Substitutions in a minibinder against region 4 of sigma-70

A tryptophan on one of the target's helices is the most distinctive residue of this site in region 4 of sigma-70 from Streptosporangiaceae. Valines and a leucine accompany it, while other helices in the site present charged and polar side chains. The starting design, a 63-residue minibinder, meets this surface with a small sheet, its loops and one helix.

Target sequence: MQDPHLLHIAPAPRLDGRQAARVGASNTAKEIADYAAGLVPTTDDRNALPGEFLDRAARLRVMAAELLHRAVTVELMRGTTWDTIAARLRLTVEAARRQFEHCDLTDMADTDGTHGVWAVLAETCVSPVPGSCGPDPGRVALQLDDWHTAYSTAQPDTAGAPPPRNPVTIGL

Starting binder sequence: SKEFLFEDDDYKVYAEPYPFDENLYRIYIYRQGDDRPYVSFLMLKGNYLEFKEKLKELQKELN

Folding the sequences together gives this model.
Amino acid sequence: MQDPHLLHIAPAPRLDGRQAARVGASNTAKEIADYAAGLVPTTDDRNALPGEFLDRAARLRVMAAELLHRAVTVELMRGTTWDTIAARLRLTVEAARRQFEHCDLTDMADTDGTHGVWAVLAETCVSPVPGSCGPDPGRVALQLDDWHTAYSTAQPDTAGAPPPRNPVTIGL
Amino acid sequence: SKEFLFEDDDYKVYAEPYPFDENLYRIYIYRQGDDRPYVSFLMLKGNYLEFKEKLKELQKELN
Repeated sequence: MQDPHLLHIAPAPRLDGRQAARVGASNTAKEIADYAAGLVPTTDDRNALPGEFLDRAARLRVMAAELLHRAVTVELMRGTTWDTIAARLRLTVEAARRQFEHCDLTDMADTDGTHGVWAVLAETCVSPVPGSCGPDPGRVALQLDDWHTAYSTAQPDTAGAPPPRNPVTIGL
Repeated sequence: SKEFLFEDDDYKVYAEPYPFDENLYRIYIYRQGDDRPYVSFLMLKGNYLEFKEKLKELQKELN
């Protein structure tokens, strides 16, 4: 007799590099949405420290810039040329390649944050790589399915169309 | 061009201004012997200045 608790745990899909990059972009976009949503209420404004709203907006600048890098990676992996990427960014091809050529996230391995450059980084930034999926991007894709489903339920009624099942994983 | 910040037995660290936003810097960390970055990411300029200074201190301790 199978353990019924194990039957509801969905196995994470195995993703290739292109699919993992696409999930990384989705995860960064989700982090931006959650962070921006936290800025909407004014209920605690009287408790905000001087500069706090500037710091929050500055964080969104960093997150948006990281999404741009992930978007370039996604475009490259789907076959978009550097000529097209450079034109859309209003850069020369050489400048675009220099800035974005190493946006490959396939080398995102666990790091030892206790010493060396990683310890200094941890002291300086809490989360230096927004949207990182870690070692299991397939698990992140399943979590994003759930996040987007919850987000869609909170939206105003749409023209009667049912929401897609597994909105992140189905298109990978 | 990329500015050298730090090196130890395992890694080299470089940075450069981010062309789309004057308040951001791109950080690149290479494994020794690799010609491609292991990771890269963005920092606010203030965080970059602190990171650079702490890496200079660490470099002095290693030399």

All structures and changes in binding described here come from computational evaluation of predicted interfaces, and none is measured. Each mutant is made from the reference, meaning the best design so far, and is compared with it. Substitutions are always in the binder.

The first mutant changes proline 19 to valine and ranks higher than the starting design. In this loop, proline rests against target Gln99; valine keeps that contact and also reaches target Leu91. The backbone of binder Pro17 gains a hydrogen bond to Gln99, perhaps because the loop settles differently without the ring at position 19. This mutant becomes the reference.

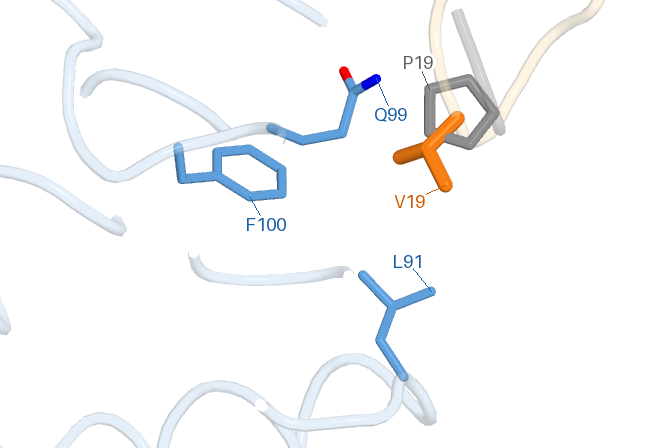
Proline 19 to valine, with the old side chain in gray, the new one in orange and target Leu91, Gln99 and Phe100 in blue. Dashes in these pictures mark polar contacts in a single prediction; a bond that most other predictions lack is treated as absent in the text.

Changing tyrosine 11 to arginine gives a mutant that ranks lower. From the second strand, tyrosine contacts target His115, Val117 and Trp118 and hydrogen bonds to the tryptophan. Arginine retains only the packing against Trp118, and binder Tyr38 loses its contact with that residue. A flexible, charged chain appears to be a poor replacement for an aromatic ring on this largely nonpolar patch.

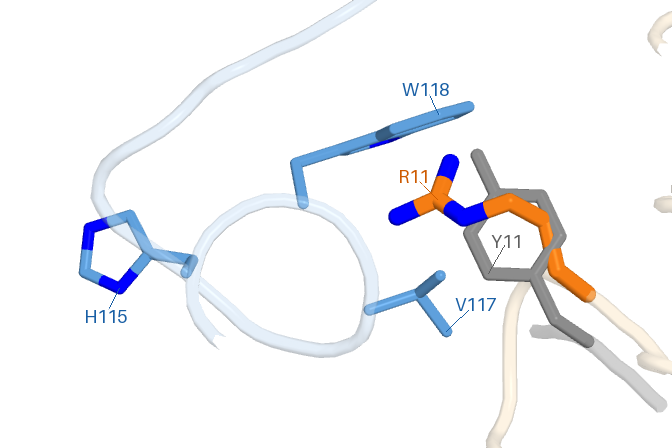
Tyrosine 11 to arginine, beside target His115, Val117 and Trp118.

With phenylalanine 20 to valine, methionine 43 to valine and lysine 54 to leucine, the design is expected to be a much weaker binder. At loop position 20, the smaller valine still meets target Leu68 and Phe100 but no longer reaches Leu89 or Leu91. Residue 43 shifts from target Cys125 to Val126, and residue 54 trades its salt bridge with target Glu123 for packing. Lost hydrophobic coverage and lost charge pairing could both contribute.

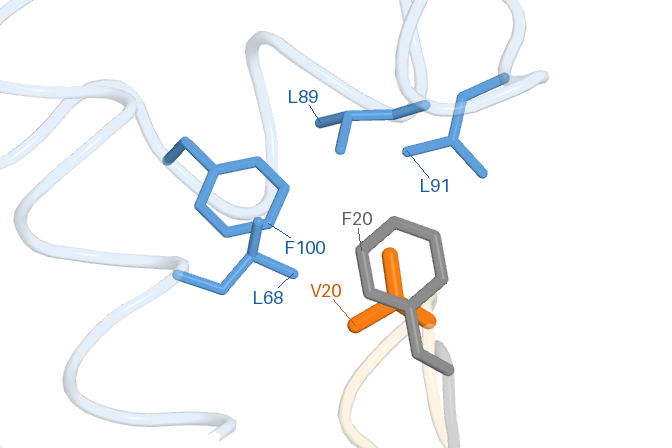
Phenylalanine 20 to valine, among target Leu68, Leu89, Leu91 and Phe100.

A mutant combining aspartate 8 to threonine, glutamate 50 to threonine and leucine 55 to methionine ranks far lower. Loop residue 8 loses its hydrogen bond to target His115. On the binder helix, residue 50 still touches target Thr124, while residue 55 keeps target Val120 but leaves Val117. Binder Tyr11 and Ile29 also come away from target Trp118, suggesting a wider disturbance that cannot be assigned to one substitution.

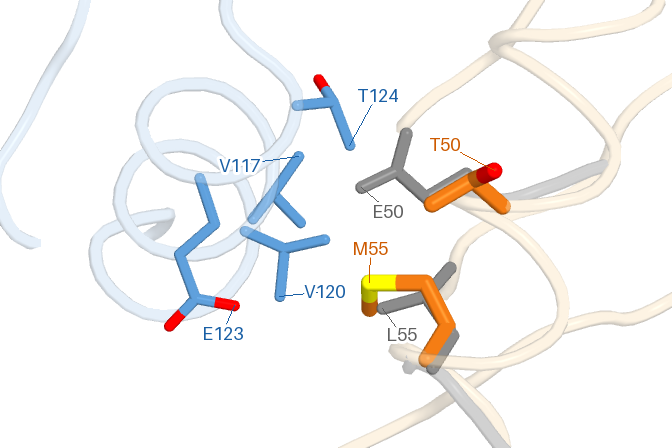
Leucine 55 to methionine and glutamate 50 to threonine, with target Val117, Val120, Glu123 and Thr124.

Aspartate 10 to serine leaves the ranking essentially unchanged. The aspartate hydrogen bonds from a loop to target His115, whereas serine finds no lasting partner, so this bond seems to contribute little. The substitution is not carried forward.

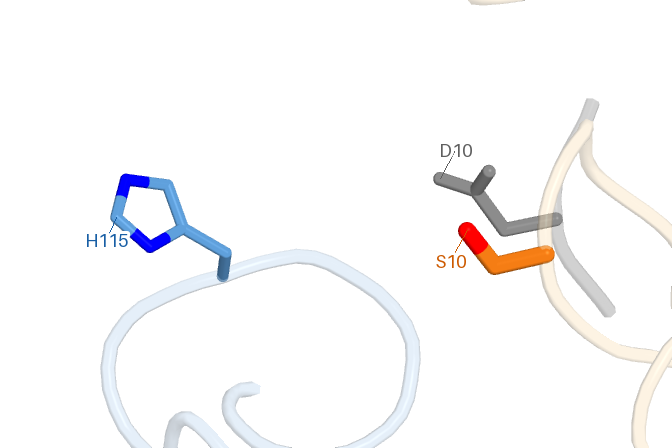
Aspartate 10 to serine, near target His115.

Together, aspartate 8 to threonine, arginine 26 to leucine and tyrosine 28 to tryptophan are expected to give a weaker binder. Residue 8 again loses its bond to target His115. On the third strand, leucine touches target His69 but cannot hydrogen bond to it as arginine does, and tryptophan lies against target Gln99, which tyrosine only grazes. Hydrogen bonds from binder Tyr11 to target Trp118 and from the backbone of binder Leu42 to target Glu66 also disappear. These polar losses plausibly outweigh the added packing.

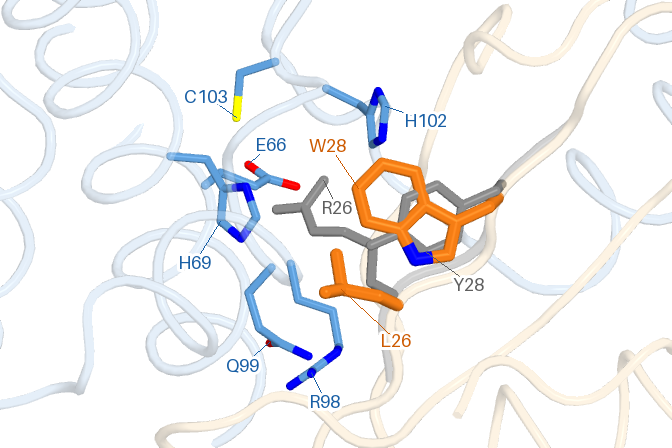
Tyrosine 28 to tryptophan and arginine 26 to leucine, with target Glu66, His69, Arg98, Gln99 and His102.

The next mutant carries valine 19 to glutamine, asparagine 23 to methionine and leucine 42 to phenylalanine, and it ranks higher. On the fourth strand, phenylalanine extends the contact with target Ala65 and Glu66 to His69, although the backbone hydrogen bond to Glu66 is lost. Methionine lies against target Arg61, whose long side chain offers nonpolar surface that asparagine hardly reaches. Glutamine gives up target Leu91 and only brushes Gln99. Fuller coverage of the target helix bearing Arg61 and His69 may explain the gain, and all three substitutions enter the reference.

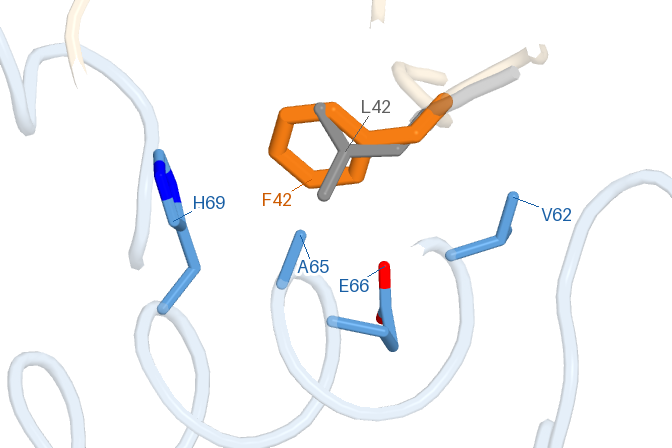
Leucine 42 to phenylalanine, facing target Val62, Ala65, Glu66 and His69.

The mutant with glutamate 57 to lysine ranks about level with the reference. Neither side chain at this helix position makes a persistent contact with the target, which probably explains why reversing the charge is tolerated. Binder Arg26 stops packing against target His69 without evident cost. The reference keeps its glutamate.

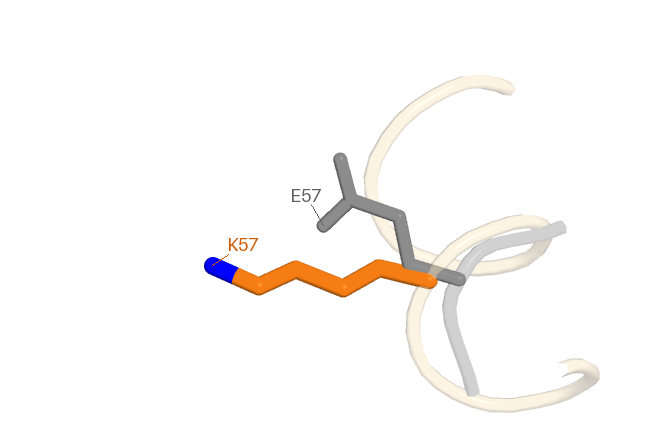
Glutamate 57 to lysine, with no target residue near enough to be drawn.

Asparagine 47 to leucine, leucine 55 to isoleucine and leucine 58 to threonine, all in the binder helix, produce a mutant that ranks lower. Residue 47 exchanges a hydrogen bond to the backbone of target Thr124 for packing against Thr124 and Cys125. Isoleucine keeps both target Val117 and Val120, while residue 58 moves from target Gly116 to Val120. Binder Phe6 and Ile29 gain contacts, but Tyr11 loses its hydrogen bond to target Trp118 and binder Val39 parts from that ring, which may matter more.

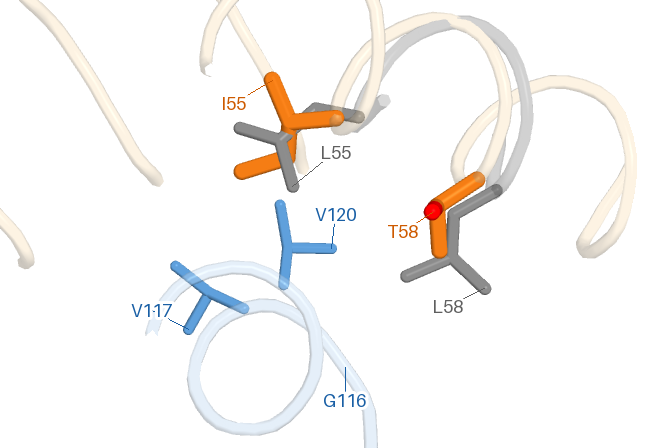
Leucine 55 to isoleucine and leucine 58 to threonine, beside target Gly116, Val117 and Val120.

A design with tyrosine 18 to phenylalanine, isoleucine 29 to valine and leucine 55 to aspartate is expected to be a far weaker binder. Lacking the hydroxyl, loop residue 18 loses its hydrogen bond to target His69 and touches only Gln99. Valine still meets target Trp118, but aspartate abandons target Val117 and Val120, as might be expected of a carboxylate facing nonpolar groups. Binder Tyr11 also loses its bond to Trp118, and binder Phe20 leaves target Leu91 and Phe100, so several causes are possible.

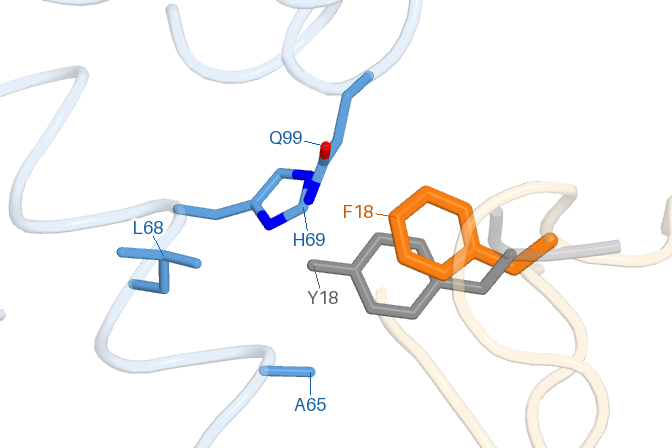
Tyrosine 18 to phenylalanine, with target Ala65, Leu68, His69 and Gln99.

When glutamine 19 to proline is combined with phenylalanine 42 to leucine and leucine 44 to isoleucine, the mutant ranks much lower. Proline rests against target Gln99, as in the starting design. On the fourth strand, residue 42 loses target Glu66 and His69, keeping only Ala65, and residue 44 loses target Val62, keeping only Ala58. Thinner coverage of this target helix is a likely cause, though the returning proline may add to it.

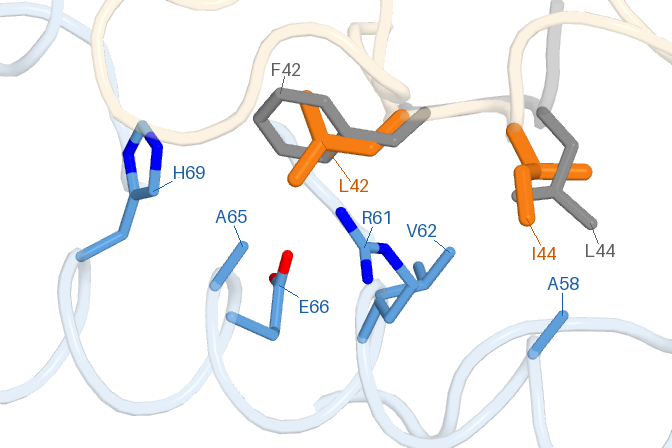
Phenylalanine 42 to leucine and leucine 44 to isoleucine, along target Ala58, Arg61, Val62, Ala65, Glu66 and His69.

The mutant bearing lysine 2 to asparagine, glutamine 19 to serine and aspartate 21 to glutamate ranks lower. All three positions are in loops. Residue 2 loses a marginal contact with target Glu101 and His102, serine gains a hydrogen bond to target Gln99, and glutamate preserves the salt bridge with target Arg61. Binder Pro37 comes away from His102, but these small changes do not clearly explain the result.

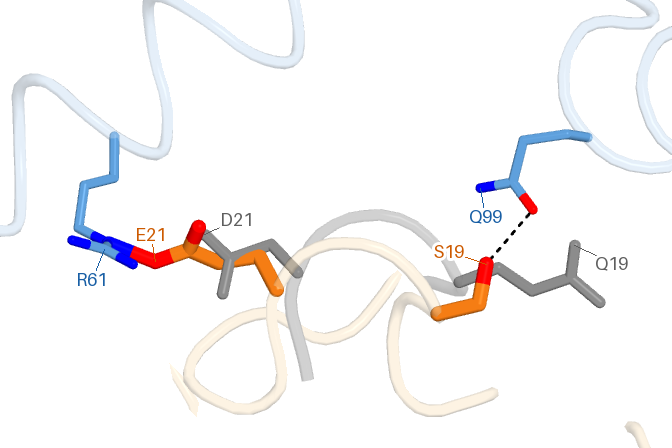
Glutamine 19 to serine and aspartate 21 to glutamate, with target Arg61 and Gln99.

With tyrosine 18 to aspartate, serine 40 to alanine and asparagine 47 to isoleucine, the design is expected to be a stronger binder. Aspartate gives up the tyrosine's packing and its bond to target His69, and hydrogen bonds to target Gln99 instead. Residue 40 only grazes target Leu105 in either form, and residue 47 loses its bond to the backbone of target Thr124. The benefit may arise elsewhere: binder Arg26 forms a salt bridge with target Glu66, while binder Phe6 and Tyr28 meet target Val117 and His102, respectively. The three substitutions are carried into the reference as a set.

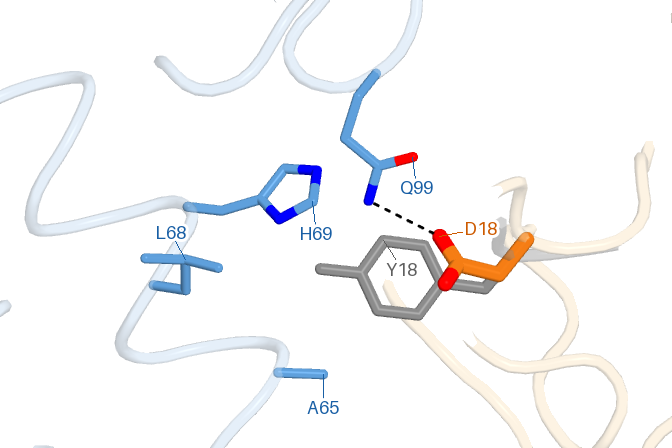
Tyrosine 18 to aspartate, near target Ala65, Leu68, His69 and Gln99.

Phenylalanine 42 to valine, glutamate 50 to arginine and leucine 55 to tyrosine yield a mutant that ranks far lower. Valine touches target Val62 and Ala65 but falls short of Glu66 and His69. Arginine loses the contact with target Thr124, and the bulkier tyrosine meets only target Val120, as leucine does. The salt bridges of binder Lys2 and Arg26 and the hydrogen bond from binder Tyr11 to target Trp118 also vanish, and new contacts elsewhere apparently do not compensate.

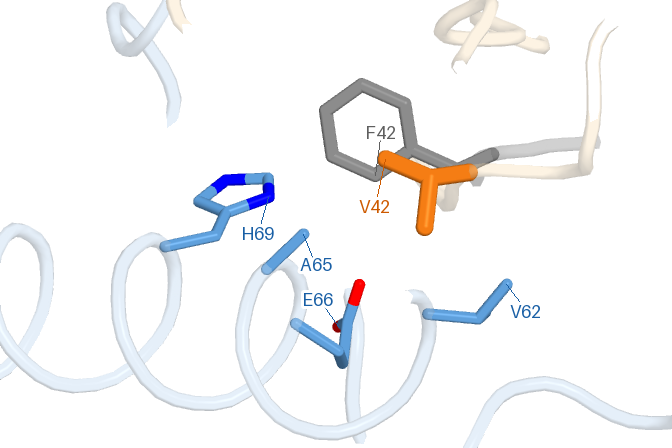
Phenylalanine 42 to valine, opposite target Val62, Ala65, Glu66 and His69.

On its own, leucine 55 to phenylalanine is expected to make a much weaker binder. The ring keeps target Val120 and adds Val117, which binder Ile29 now also touches, so the contacts do not account for the drop. One possibility is that the space between the binder and target helices suits the particular size and shape of leucine.

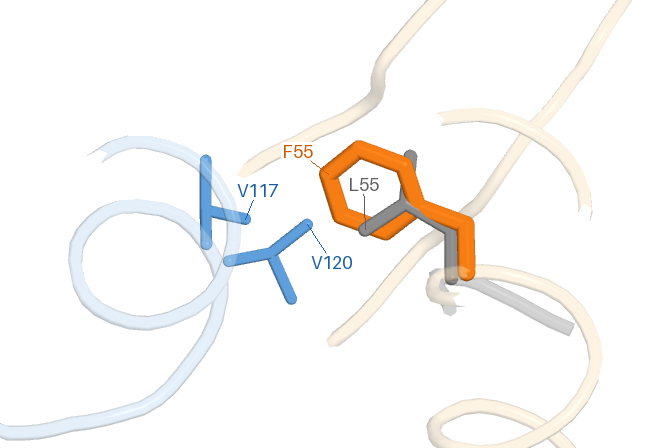
Leucine 55 to phenylalanine, beside target Val117 and Val120.

The mutant with proline 37 to tyrosine ranks much lower. Proline sits against target His102 and Leu105. Tyrosine leaves Leu105, packs against target His102 and Asp104 and hydrogen bonds to their backbones, while its own backbone bonds to target Thr106. However, the salt bridges from binder Lys2 to target Glu101 and from binder Arg36 to target Asp104 are lost. Proline may hold the loop in a shape that supports these charge pairs.

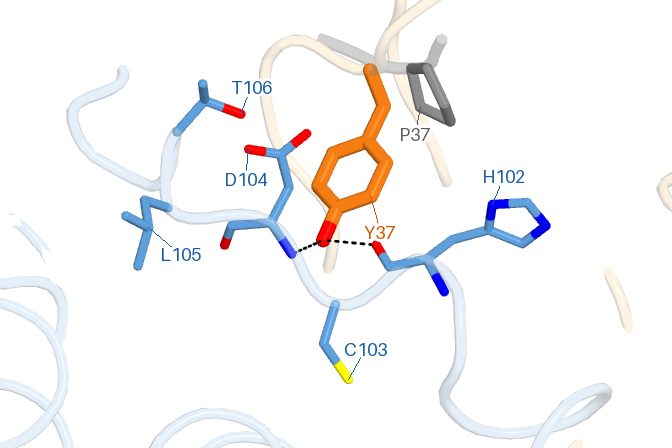
Proline 37 to tyrosine, with target His102, Cys103, Asp104, Leu105 and Thr106.

The best design overall differs from the start in carrying Asp18, Gln19, Met23, Ala40, Phe42 and Ile47. It ranks far higher than the starting design, and its interface is predicted with confidence.

Final binder sequence: SKEFLFEDDDYKVYAEPDQFDEMLYRIYIYRQGDDRPYVAFFMLKGIYLEFKEKLKELQKELN

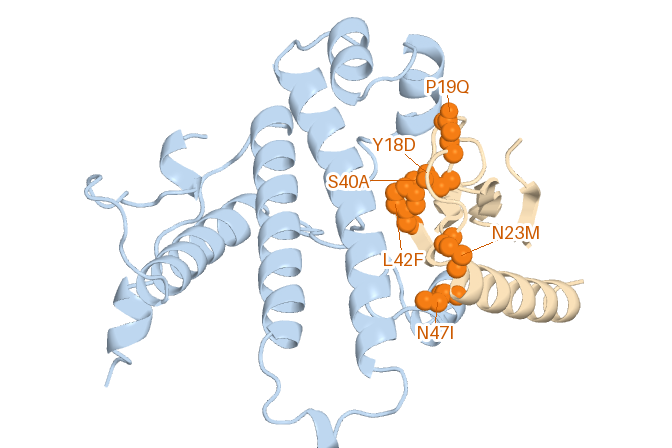
The whole final complex, with the target in pale blue, the binder in pale orange and the side chains that differ from the start as orange spheres.

The predictions favor a binder that surrounds target Trp118 with aromatic and aliphatic side chains, here Tyr11, Ile29, Tyr38 and Val39. Tyrosine is preferred to arginine at position 11, and every mutant that loses its hydrogen bond to the tryptophan ranks lower. Binder Phe51 and Leu55 cover the same target helix around Val120. Leucine is the favored residue at 55: phenylalanine alone ranks far lower, and the mutants containing methionine, isoleucine, aspartate or tyrosine there all fall below their references, although they carry other substitutions too.

Along the target helix from Ala58 to His69, the predictions favor broad hydrophobic coverage from binder Met23, Leu24, Phe42 and Leu44, with binder Asp21 and Arg26 pairing with target Arg61 and Glu66. Near target Leu91 and Gln99, the favored design places a large aromatic residue at 20 beside hydrogen-bonding residues at 18 and 19. These preferences rest mostly on combined substitutions, whereas single ones support valine over proline at 19 and proline over tyrosine at 37. The changes to avoid, as modelled, are smaller side chains at 20 or 42, extra bulk or charge at 55, and new contacts gained at the expense of the salt bridges to target Glu101 and Asp104 or the hydrogen bond to target Trp118.